The surface we are looking at belongs to alpha-ribazole phosphatase from Bacteroidales. It is a patch of helices and loops, with a little strand, and the binder that covers it is a nanobody. Every complex here is a computed model, and every binding outcome is a prediction, with nothing measured.

Here is the target: MKIVFIRHTSVKVEKGICYGMTDVDVTDTFPEEAAEVRRRLAAYEFDKVYCSPLSRCRKLAAACGHESPVIDRRLLELNFGDWEMRRFDDIDDPVLQEWYDDYINVAPTGGESFMDQQARFIDFINDLKASGHDSVAIFTHGGILAQALVTLRGMTPQEVFADAPVYGAIIEINID

And here is the starting nanobody: EVQLVESGGGLVQAGGSLRLSCVASGILKLSAKTAWYRQPPGNERDWVATIILWLTFAADSVKGRFTVSRDNAKNTLYLQMNSLEPEDTATYYCWDGKNKIWGQGTLVTVSS

The predicted pose of the binder on its target:
Amino acid sequence: MKIVFIRHTSVKVEKGICYGMTDVDVTDTFPEEAAEVRRRLAAYEFDKVYCSPLSRCRKLAAACGHESPVIDRRLLELNFGDWEMRRFDDIDDPVLQEWYDDYINVAPTGGESFMDQQARFIDFINDLKASGHDSVAIFTHGGILAQALVTLRGMTPQEVFADAPVYGAIIEINID
Amino acid sequence: EVQLVESGGGLVQAGGSLRLSCVASGILKLSAKTAWYRQPPGNERDWVATIILWLTFAADSVKGRFTVSRDNAKNTLYLQMNSLEPEDTATYYCWDGKNKIWGQGTLVTVSS
């Protein structure tokens, strides 16, 4: 099975603001960024298209010609809980430093750890493997692209975040 | 003695590009939160860009022109600077948020 993961384009959020599951919108540069993603996807044919519920992913999928993707909540970005839409510099939560030290196992207060997100991603991948599709597109977020590189390409989280996927990134992974 | 070392500064014409590097010592690992700051001549140190894990943030004055990134395998923080302007002239410093240490700085001079 060929799986193509696509990260959404740039978002309209003030600098230093934490966001994950909050439905933030795209920037005024969306038409240009989306056109570039569409051009890069032109070489692919997909049996099925999946998408995160969030508007930034759905808008990109639609701009790439996929107006009715299968929506799946397991493809959501990390839930930052109480930190959502707060400036990182203004978060006065002792858990913040613990999360900086061990983002793999520590969850933001009221949110998800990296391992919590991994569990829902693996659950999605298991269903995908059972679907019988040969080539799929997944419009999602940077955190899910990171999970794909870790779980399907055998990279460490540290290796992935050394060259984290940019906005509009496209990652092709083949699984048996 | 100094555990963060910046490099890549120099003299560049307006509209040009530079890439700065900040290498942490082999024992010191870059933390989840690292940043670039700059100090223009005769002024205070100003925030430029921050990376937290995979999340990047930049000051409005450099947004769209400067990109922060990191390579954990090389223990290195980068700042790609494009479309440089004379007001970007400054000594650029990297900062590690966990250890609360600064590099020694690298001078960038942008001529008109």
């Amino acid at each position: 099975m060929k799986i193509v993961f696509i990260r959404h384009t740039s978002v309209k959020v003030e600098k230093g603001i934490c966001y994950g599951m909050t439905d933030v919108d795209v920037t005024d540069t969306f038409p240009e960024e989306a056109a570039e993603v569409r051009r890069r996807l032109a070489a692919y044919e997909f049996d099925k298209v999946y998408c995160s519920p969030l508007s930034r992913c759905r808008k990109l999928a639609a701009a790439c010609g996929h107006e009715s993707p299968v929506i799946d909540r397991r493809l959501l970005e990390l839930n930052f809980g109480d930190w959502e839409m707060r400036r990182f510099d203004d978060i006065d939560d002792p858990v913040l430093q613990e999360w900086y030290d061990d983002y793999i196992n520590v969850a933001p207060t009221g949110g998800e750890s990296f391992m919590d997100q991994q569990a829902r991603f693996i659950d999605f991948i298991n269903d995908l493997k059972a679907s019988g599709h040969d080539s799929v597109a997944i419009f999602t977020h940077g955190g899910i692209l990171a999970q794909a590189l870790v779980t399907l390409r055998g990279m460490t989280p540290q290796e992935v975040f050394a060259d984290a996927p940019v906005y509009g990134a496209i990652i092709e992974i083949n699984i048996d | 003695e100094v555990q963060l070392v910046e490099s890549g500064g120099g003299l560049v014409q307006a509209g040009g590009s530079l890439r700065l590097s900040c290498v942490a010592s082999g024992i010191l690992k870059l933390s989840a939160k690292t940043a670039w700051y700059r100090q223009p001549p005769g002024n205070e140190r100003d925030w430029v860009a921050t990376i937290i894990l995979w999340l990047t943030f930049a000051a409005d004055s450099v947004k769209g022109r400067f990109t922060v990134s990191r390579d954990n395998a090389k223990n290195t923080l980068y700042l790609q600077m494009n479309s440089l302007e004379p007001e970007d002239t400054a000594t650029y410093y990297c900062w590690d948020g966990k250890n609360k240490i600064w590099g020694q700085g690298t001078l960038v001079t942008v001529s008109s």

We number each chain sequentially, without an antibody numbering scheme. Each variant is built on the best design so far, which we call the parent, and replacements are always in the binder.

## Variant 1: CDR1 and CDR2

We begin with K to L at position 33, I to V at 52, L to V at 53 and F to I at 57. The starting design cannot be placed reliably on the target, so we cannot say what the old residues touch.

Introducing these replacements is predicted to lower binding. The variant has no reliable placement either, so contacts offer no explanation, and we keep the starting design.

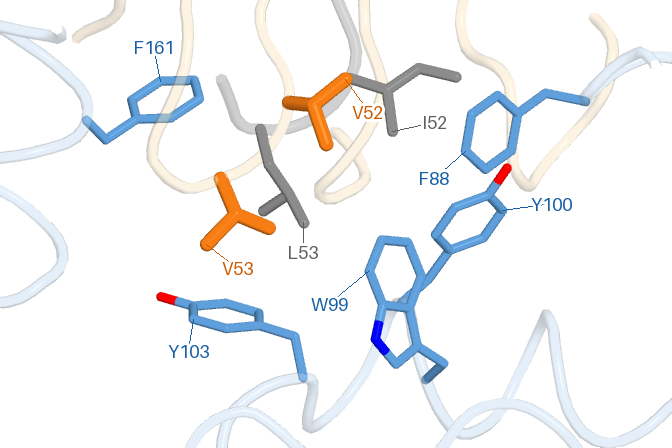
L53V and I52V near target F88, W99, Y100, Y103 and F161, with old side chains gray, new ones orange and target residues blue. In every panel, a dashed line is a polar contact in that particular model; some don't hold up in repeat predictions, and the text doesn't count them.

## Variant 2: all three CDRs

Now we try K to R at position 33, I to V at 52, F to E at 57 and G to A at 97, again with no trustworthy contacts to start from.

Computationally, this binder compares very favorably with the parent, and it takes over that role. A definite pose appears. R33 lies against target F88 and Y100, hydrogen bonds to Y100 and forms a salt bridge with D89. V52 meets target F88 and W99, and A97 meets Y100. E57 rests against target K15 and hydrogen bonds to the backbone of G16. Nonpolar contact with aromatic rings, oriented by polar bonds, plausibly settles the pose, but we cannot credit any single replacement.

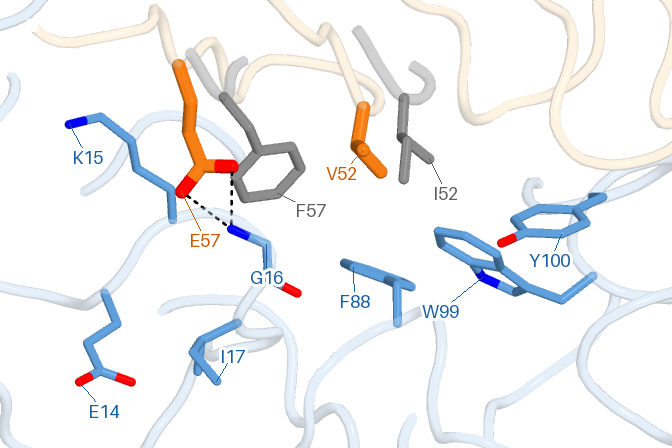
F57E and I52V with target E14, K15, G16, I17, F88, W99 and Y100.

## Variant 3: position 32

Next comes A to L at position 32, in CDR1. The alanine sits against target W99, Y100 and Y103, and shares a backbone-to-backbone hydrogen bond with Y100.

The predicted consequence is greatly weakened binding, so the parent stays. The model no longer finds a dependable pose. With the backbones close enough to bond, there is probably room for a methyl group and little more.

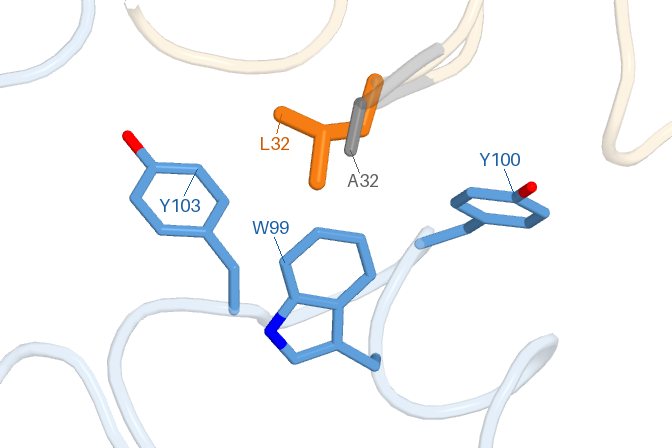
A32L with target W99, Y100 and Y103.

## Variant 4: positions 31, 55 and 97

Here we have S to T at position 31, L to D at 55 and A to P at 97. S31 and A97 both contact target Y100, while L55, in CDR2, only grazes target R7 and Y19.

Carrying these, the binder is expected to attach less firmly, and we set them aside. T31 keeps its contact, but P97 hardly reaches Y100. D55 makes a salt bridge with target R7, yet also sits near the like charge of E77. Elsewhere, binder V52 loses target W99, and binder E57 and D60 lose their contacts with target K15. These costs may outweigh the new bridge, though we cannot divide the blame.

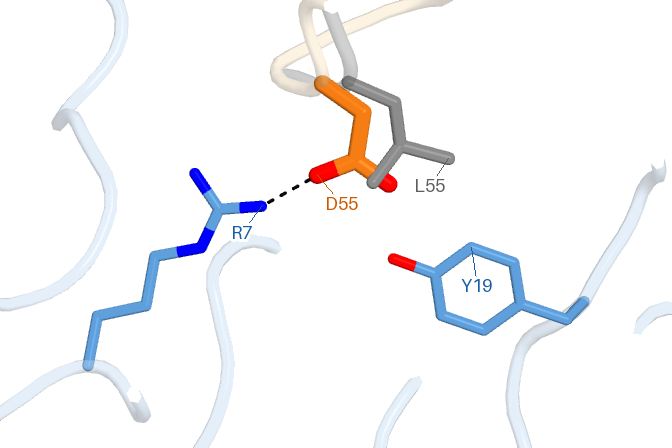
L55D with target R7 and Y19.

## Variant 5: positions 31, 33, 59 and 98

We change S to V at position 31, R to K at 33, A to S at 59 and K to Q at 98. S31 touches target Y100, R33 holds F88, D89 and Y100, and A59 brushes K15. K98, in CDR3, lies along target Y100 and D101, with a salt bridge to D101.

Introducing this set is predicted to lower binding sharply, and the parent stands. No reliable pose remains. Glutamine cannot form a salt bridge, and lysine lacks arginine's flat, hydrogen-bonding head, so either could contribute.

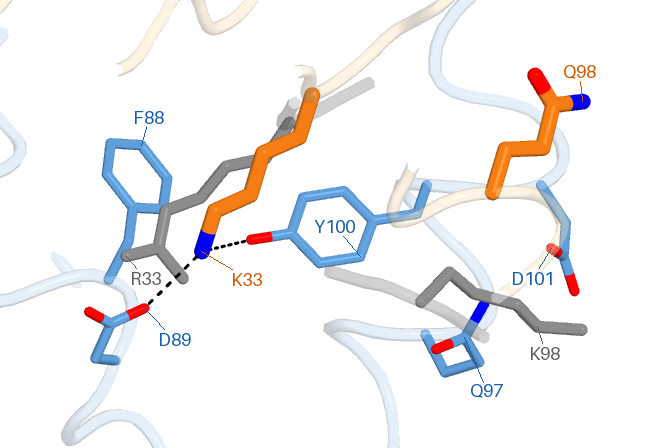
R33K and K98Q with target F88, D89, Q97, Y100 and D101.

## Variant 6: position 52

Consider V to A at position 52, in CDR2, where the valine nestles against target F88 and W99.

Computationally, the alanine variant compares very unfavorably with the parent, which we keep. Its placement becomes uncertain. Trimming valine's branches probably leaves a gap beside those rings.

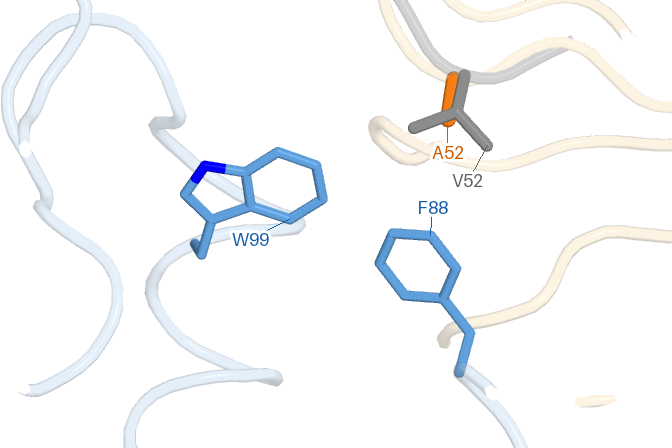
V52A with target F88 and W99.

## Variant 7: position 55

Now take L to E at position 55. Recall that the leucine only skims target R7 and Y19.

The predicted consequence is strengthened binding, and this becomes the parent. E55 forms a salt bridge with target R7 and hydrogen bonds to Y19 and Y167, while its binder neighbor W54 gains contact with target F80. A carboxylate suits this ring of hydrogen-bond donors. Aspartate also reached R7, but without the tyrosine bonds, so glutamate's extra length may matter, although aspartate was never tried alone.

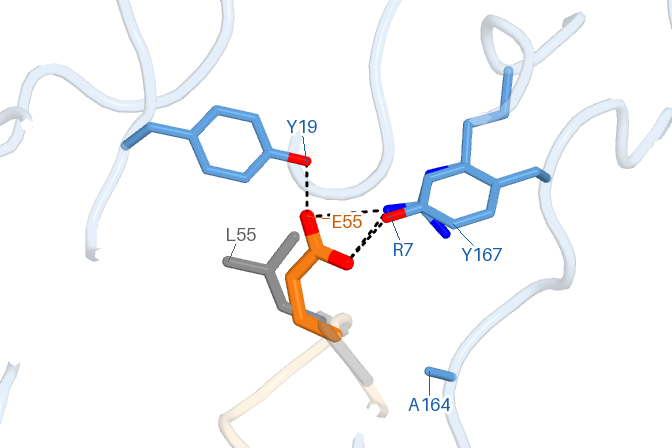
L55E with target R7, Y19, A164 and Y167.

## Variant 8: positions 33, 53 and 54

This one combines R to K at position 33, L to V at 53 and W to D at 54. R33 engages target F88, D89 and Y100, and L53 contacts W99, Y103 and F161. W54 hydrogen bonds to target E77 and fits among L78, F80, F114, G142, G143 and F161.

Carrying these, the binder is expected to attach far less firmly, so none goes forward. We get no credible pose. Aspartate would leave a largely nonpolar pocket empty and bring negative charge toward target E77. That is a plausible cause, but the other replacements may share it.

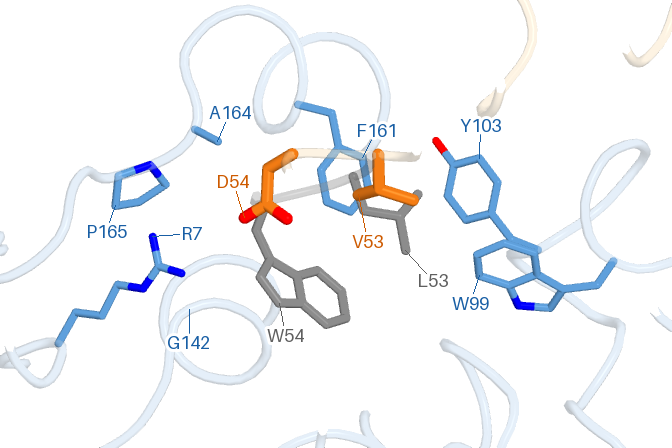
W54D and L53V with target R7, W99, Y103, G142, F161, A164 and P165.

## Variant 9: position 97

We turn to A to T at position 97, in CDR3, where the alanine leans on target Y100.

Introducing threonine is predicted to lower binding greatly, and alanine stays. T97 still touches Y100, so the local contact explains little. But binder R33 loses its hydrogen bond to target Y100, W54 loses target F80, and framework N72 loses its bond to the backbone of target Q158. Perhaps the bulkier residue nudges the whole binder.

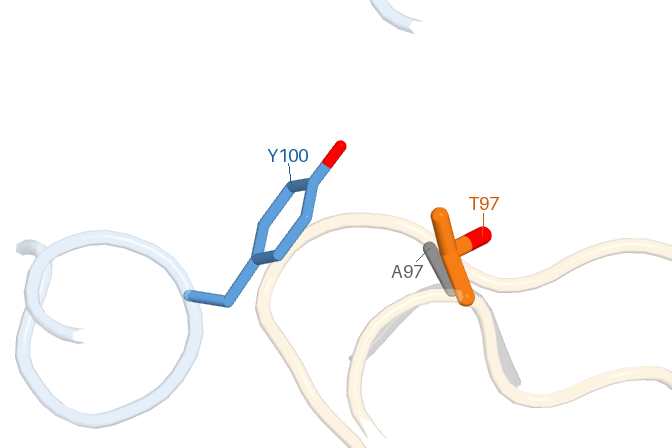
A97T with target Y100.

## Variant 10: positions 31, 32, 52 and 56

Here the replacements are S to T at position 31, A to L at 32, V to R at 52 and T to S at 56. S31 and A32 sit against the target helix around Y100, V52 contacts target F88 and W99, and T56 just brushes A164.

Computationally, this binder compares very poorly with the parent and is dropped. It has no dependable pose. Leucine at 32 had that effect alone, so we learn little about the rest.

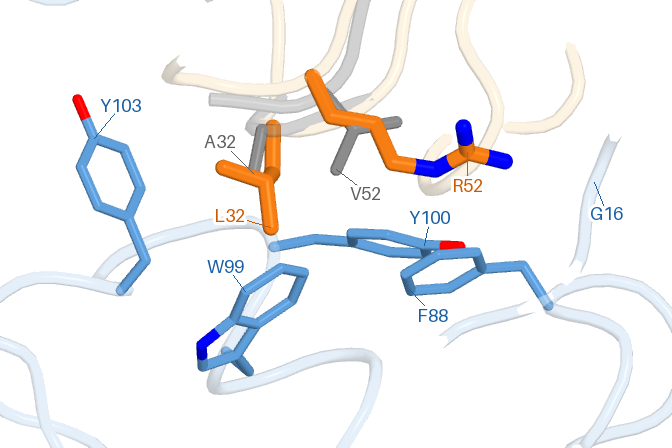
A32L and V52R, laid onto the parent's pose, with target G16, F88, W99, Y100 and Y103.

## Variant 11: positions 31, 33 and 56

Next are S to D at position 31, R to G at 33 and T to S at 56. S31 touches target Y100, R33 spans F88, D89 and Y100, and T56 is at the edge of A164.

The predicted consequence is much weaker binding, leaving the parent in place. D31 makes a backbone hydrogen bond to target Y103 and touches Q158, and framework R70 gains contact with target A162. However, G33 scarcely reaches Y100, and S56 has no consistent partner. Binder A32 loses target W99 and its backbone bond to Y100, and W54 loses F80. Removing arginine's interactions probably loosens CDR1, though that change is not isolated.

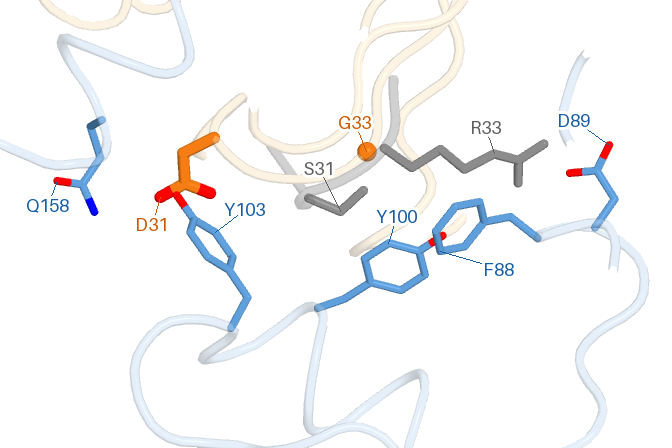
R33G and S31D with target F88, D89, Y100, Y103 and Q158.

## Variant 12: CDR2 and position 98

We try V to L at position 52, L to K at 53, E to D at 57 and K to W at 98. V52 and L53 face the target's aromatic rings, including W99. E57 contacts target K15 and G16, and K98 pairs with D101.

Carrying these, the binder is expected to attach much less firmly, and we keep the parent. The model cannot place it with confidence. Putting charge among rings at 53 and giving up a salt bridge at 98 are both candidate causes.

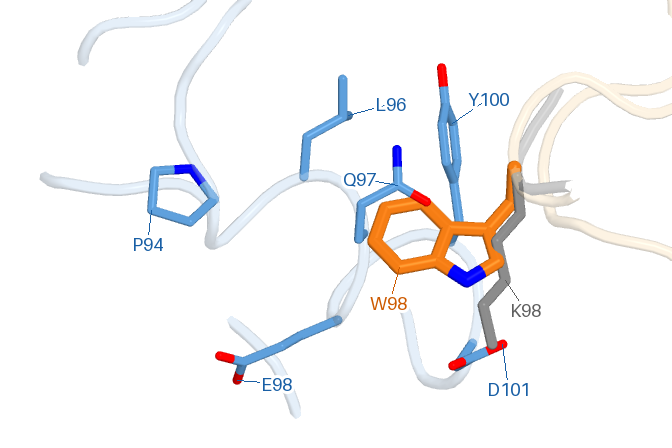
K98W, laid onto the parent's pose, with target P94, L96, Q97, E98, Y100 and D101.

## Variant 13: positions 31, 52, 55 and 98

Now we have S to T at position 31, V to F at 52, E to I at 55 and K to P at 98. S31 touches target Y100, and V52 touches F88 and W99. E55 bonds to target R7, Y19 and Y167, and K98 to D101.

Introducing these is predicted to lower binding substantially, so they are left behind. T31 bonds to the backbone of target Y100 and touches Y103, and F52 still meets F88 and W99. But I55 has no lasting contact, P98 retains only Y100, and binder A32 comes away from target W99 and Y100. Lost charge pairs and a displaced CDR1 probably both contribute.

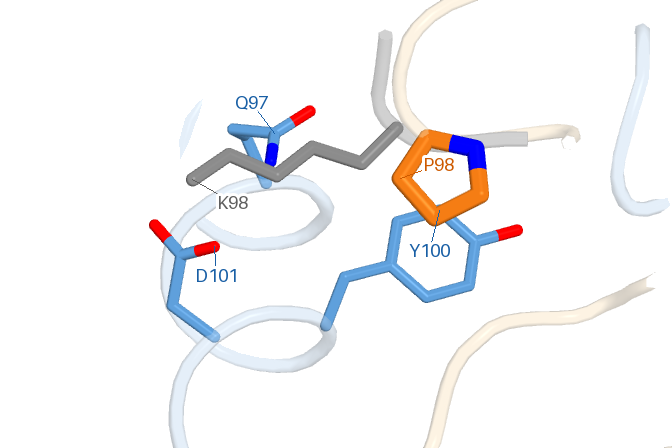
K98P with target Q97, Y100 and D101.

## Variant 14: positions 33, 55 and 98

Take R to Y at position 33, E to R at 55 and K to R at 98. In the parent, these form salt bridges with target D89, R7 and D101, respectively.

Computationally, the variant compares very unfavorably, and the parent remains. Y33 keeps contact with target F88 and Y100 but loses the polar bonds, and R55 merely rests on Y19. R98 preserves the D101 bridge and adds hydrogen bonds to target Q97. Binder L53 loses target F161, W54 loses F80, and R70 loses its backbone bond with A162. Positions 33 and 55 look the likelier culprits.

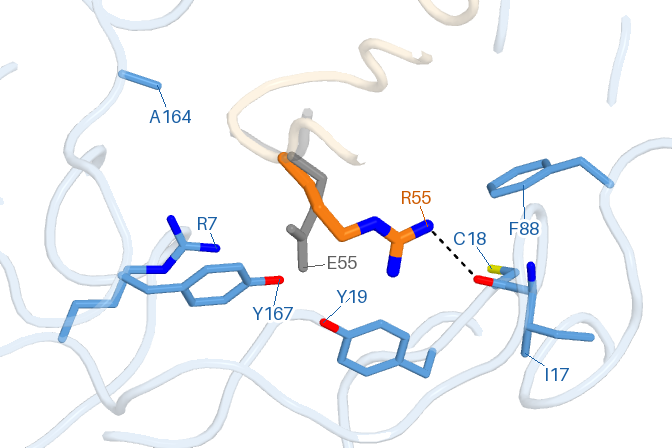
E55R with target R7, I17, C18, Y19, F88, A164 and Y167.

## Variant 15: position 55 and charge

Here is E to K at position 55, alone. The glutamate pairs with target R7 and bonds to Y19 and Y167.

The predicted consequence is greatly weakened binding, so glutamate stays. K55 touches target Y19 and bonds to its backbone, but the links to R7 and Y167 vanish, and binder W54 loses target F80. A positive charge probably fits poorly near R7, consistent with what arginine showed here.

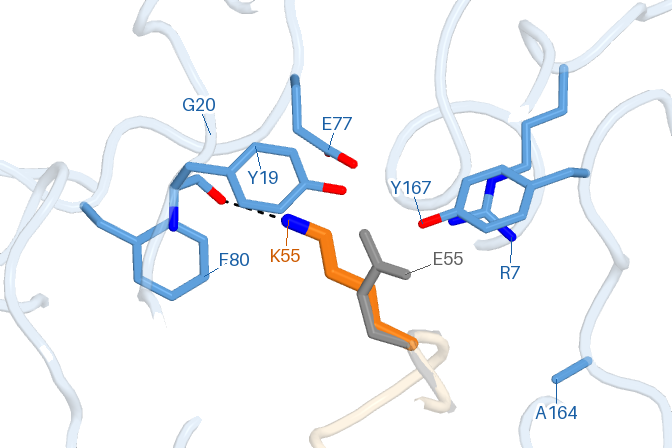
E55K with target R7, Y19, G20, E77, F80, A164 and Y167.

## Variant 16: positions 31, 58 and 99

We change S to P at position 31, A to Y at 58 and N to R at 99. S31 touches target Y100, the backbone of A58 bonds to target K15, and N99 has no consistent partner.

Carrying these, the binder is expected to attach more firmly, and we keep them. P31 and Y58 preserve the old contacts, R99 just grazes target D101, and binder W54 loses target F114. The contacts do not really explain the gain. Proline may stiffen CDR1, or arginine may feel D101's charge, but neither is isolated.

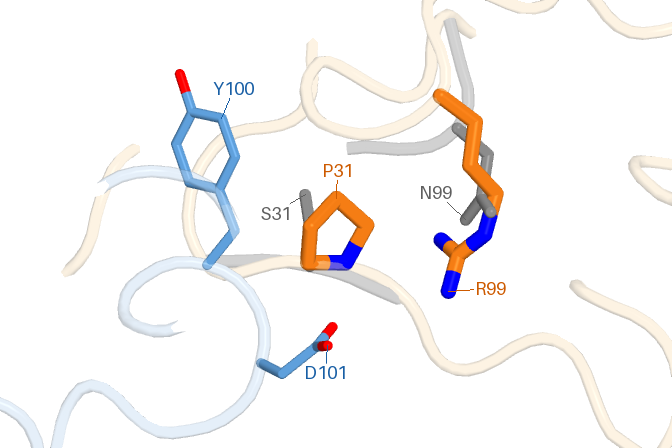
S31P and N99R with target Y100 and D101.

## What this target wants

That variant is the best overall, with a confidently modeled interface and far better predicted binding than the start. It carries the replacements from variants 2, 7 and 16.

Its sequence is: EVQLVESGGGLVQAGGSLRLSCVASGILKLPARTAWYRQPPGNERDWVATIVLWETEYADSVKGRFTVSRDNAKNTLYLQMNSLEPEDTATYYCWDAKRKIWGQGTLVTVSS

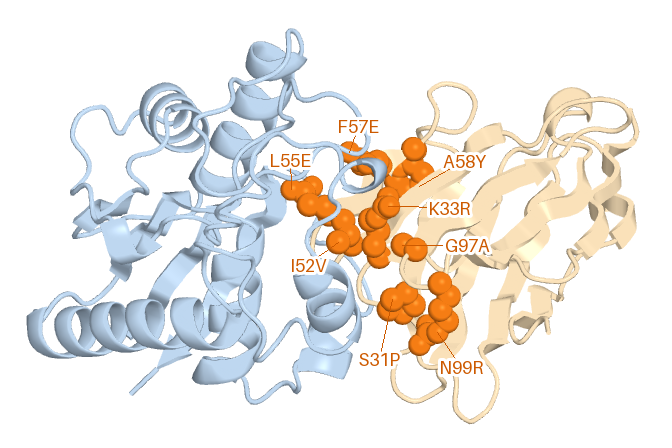
The whole final complex, with the target pale blue, the binder pale orange and side chains that differ from the start as orange spheres.

The predictions favor a close fit against the target's aromatic patch of F88, W99, Y100 and Y103. That means alanine at binder positions 32 and 97 and valine at 52, each supported by a single replacement. The models also place leucine at 53 against aromatic rings and tryptophan at 54 in the pocket by target F80 and F161, though neither was changed alone.

Around that core, they favor complementary charges: glutamate at binder position 55 for target R7, Y19 and Y167, arginine at 33 for target D89, and a positive residue at 98 for target D101. Of these, 55 has the most direct evidence. Binder E57, Y58 and D60 secure the target's K15 loop, while framework R70 and N72 bond to the target backbone.

What the predictions disfavor is added bulk at 32 or 97, shrinking 52, positive charge at 55, and combinations that strip away the salt bridges or the tryptophan.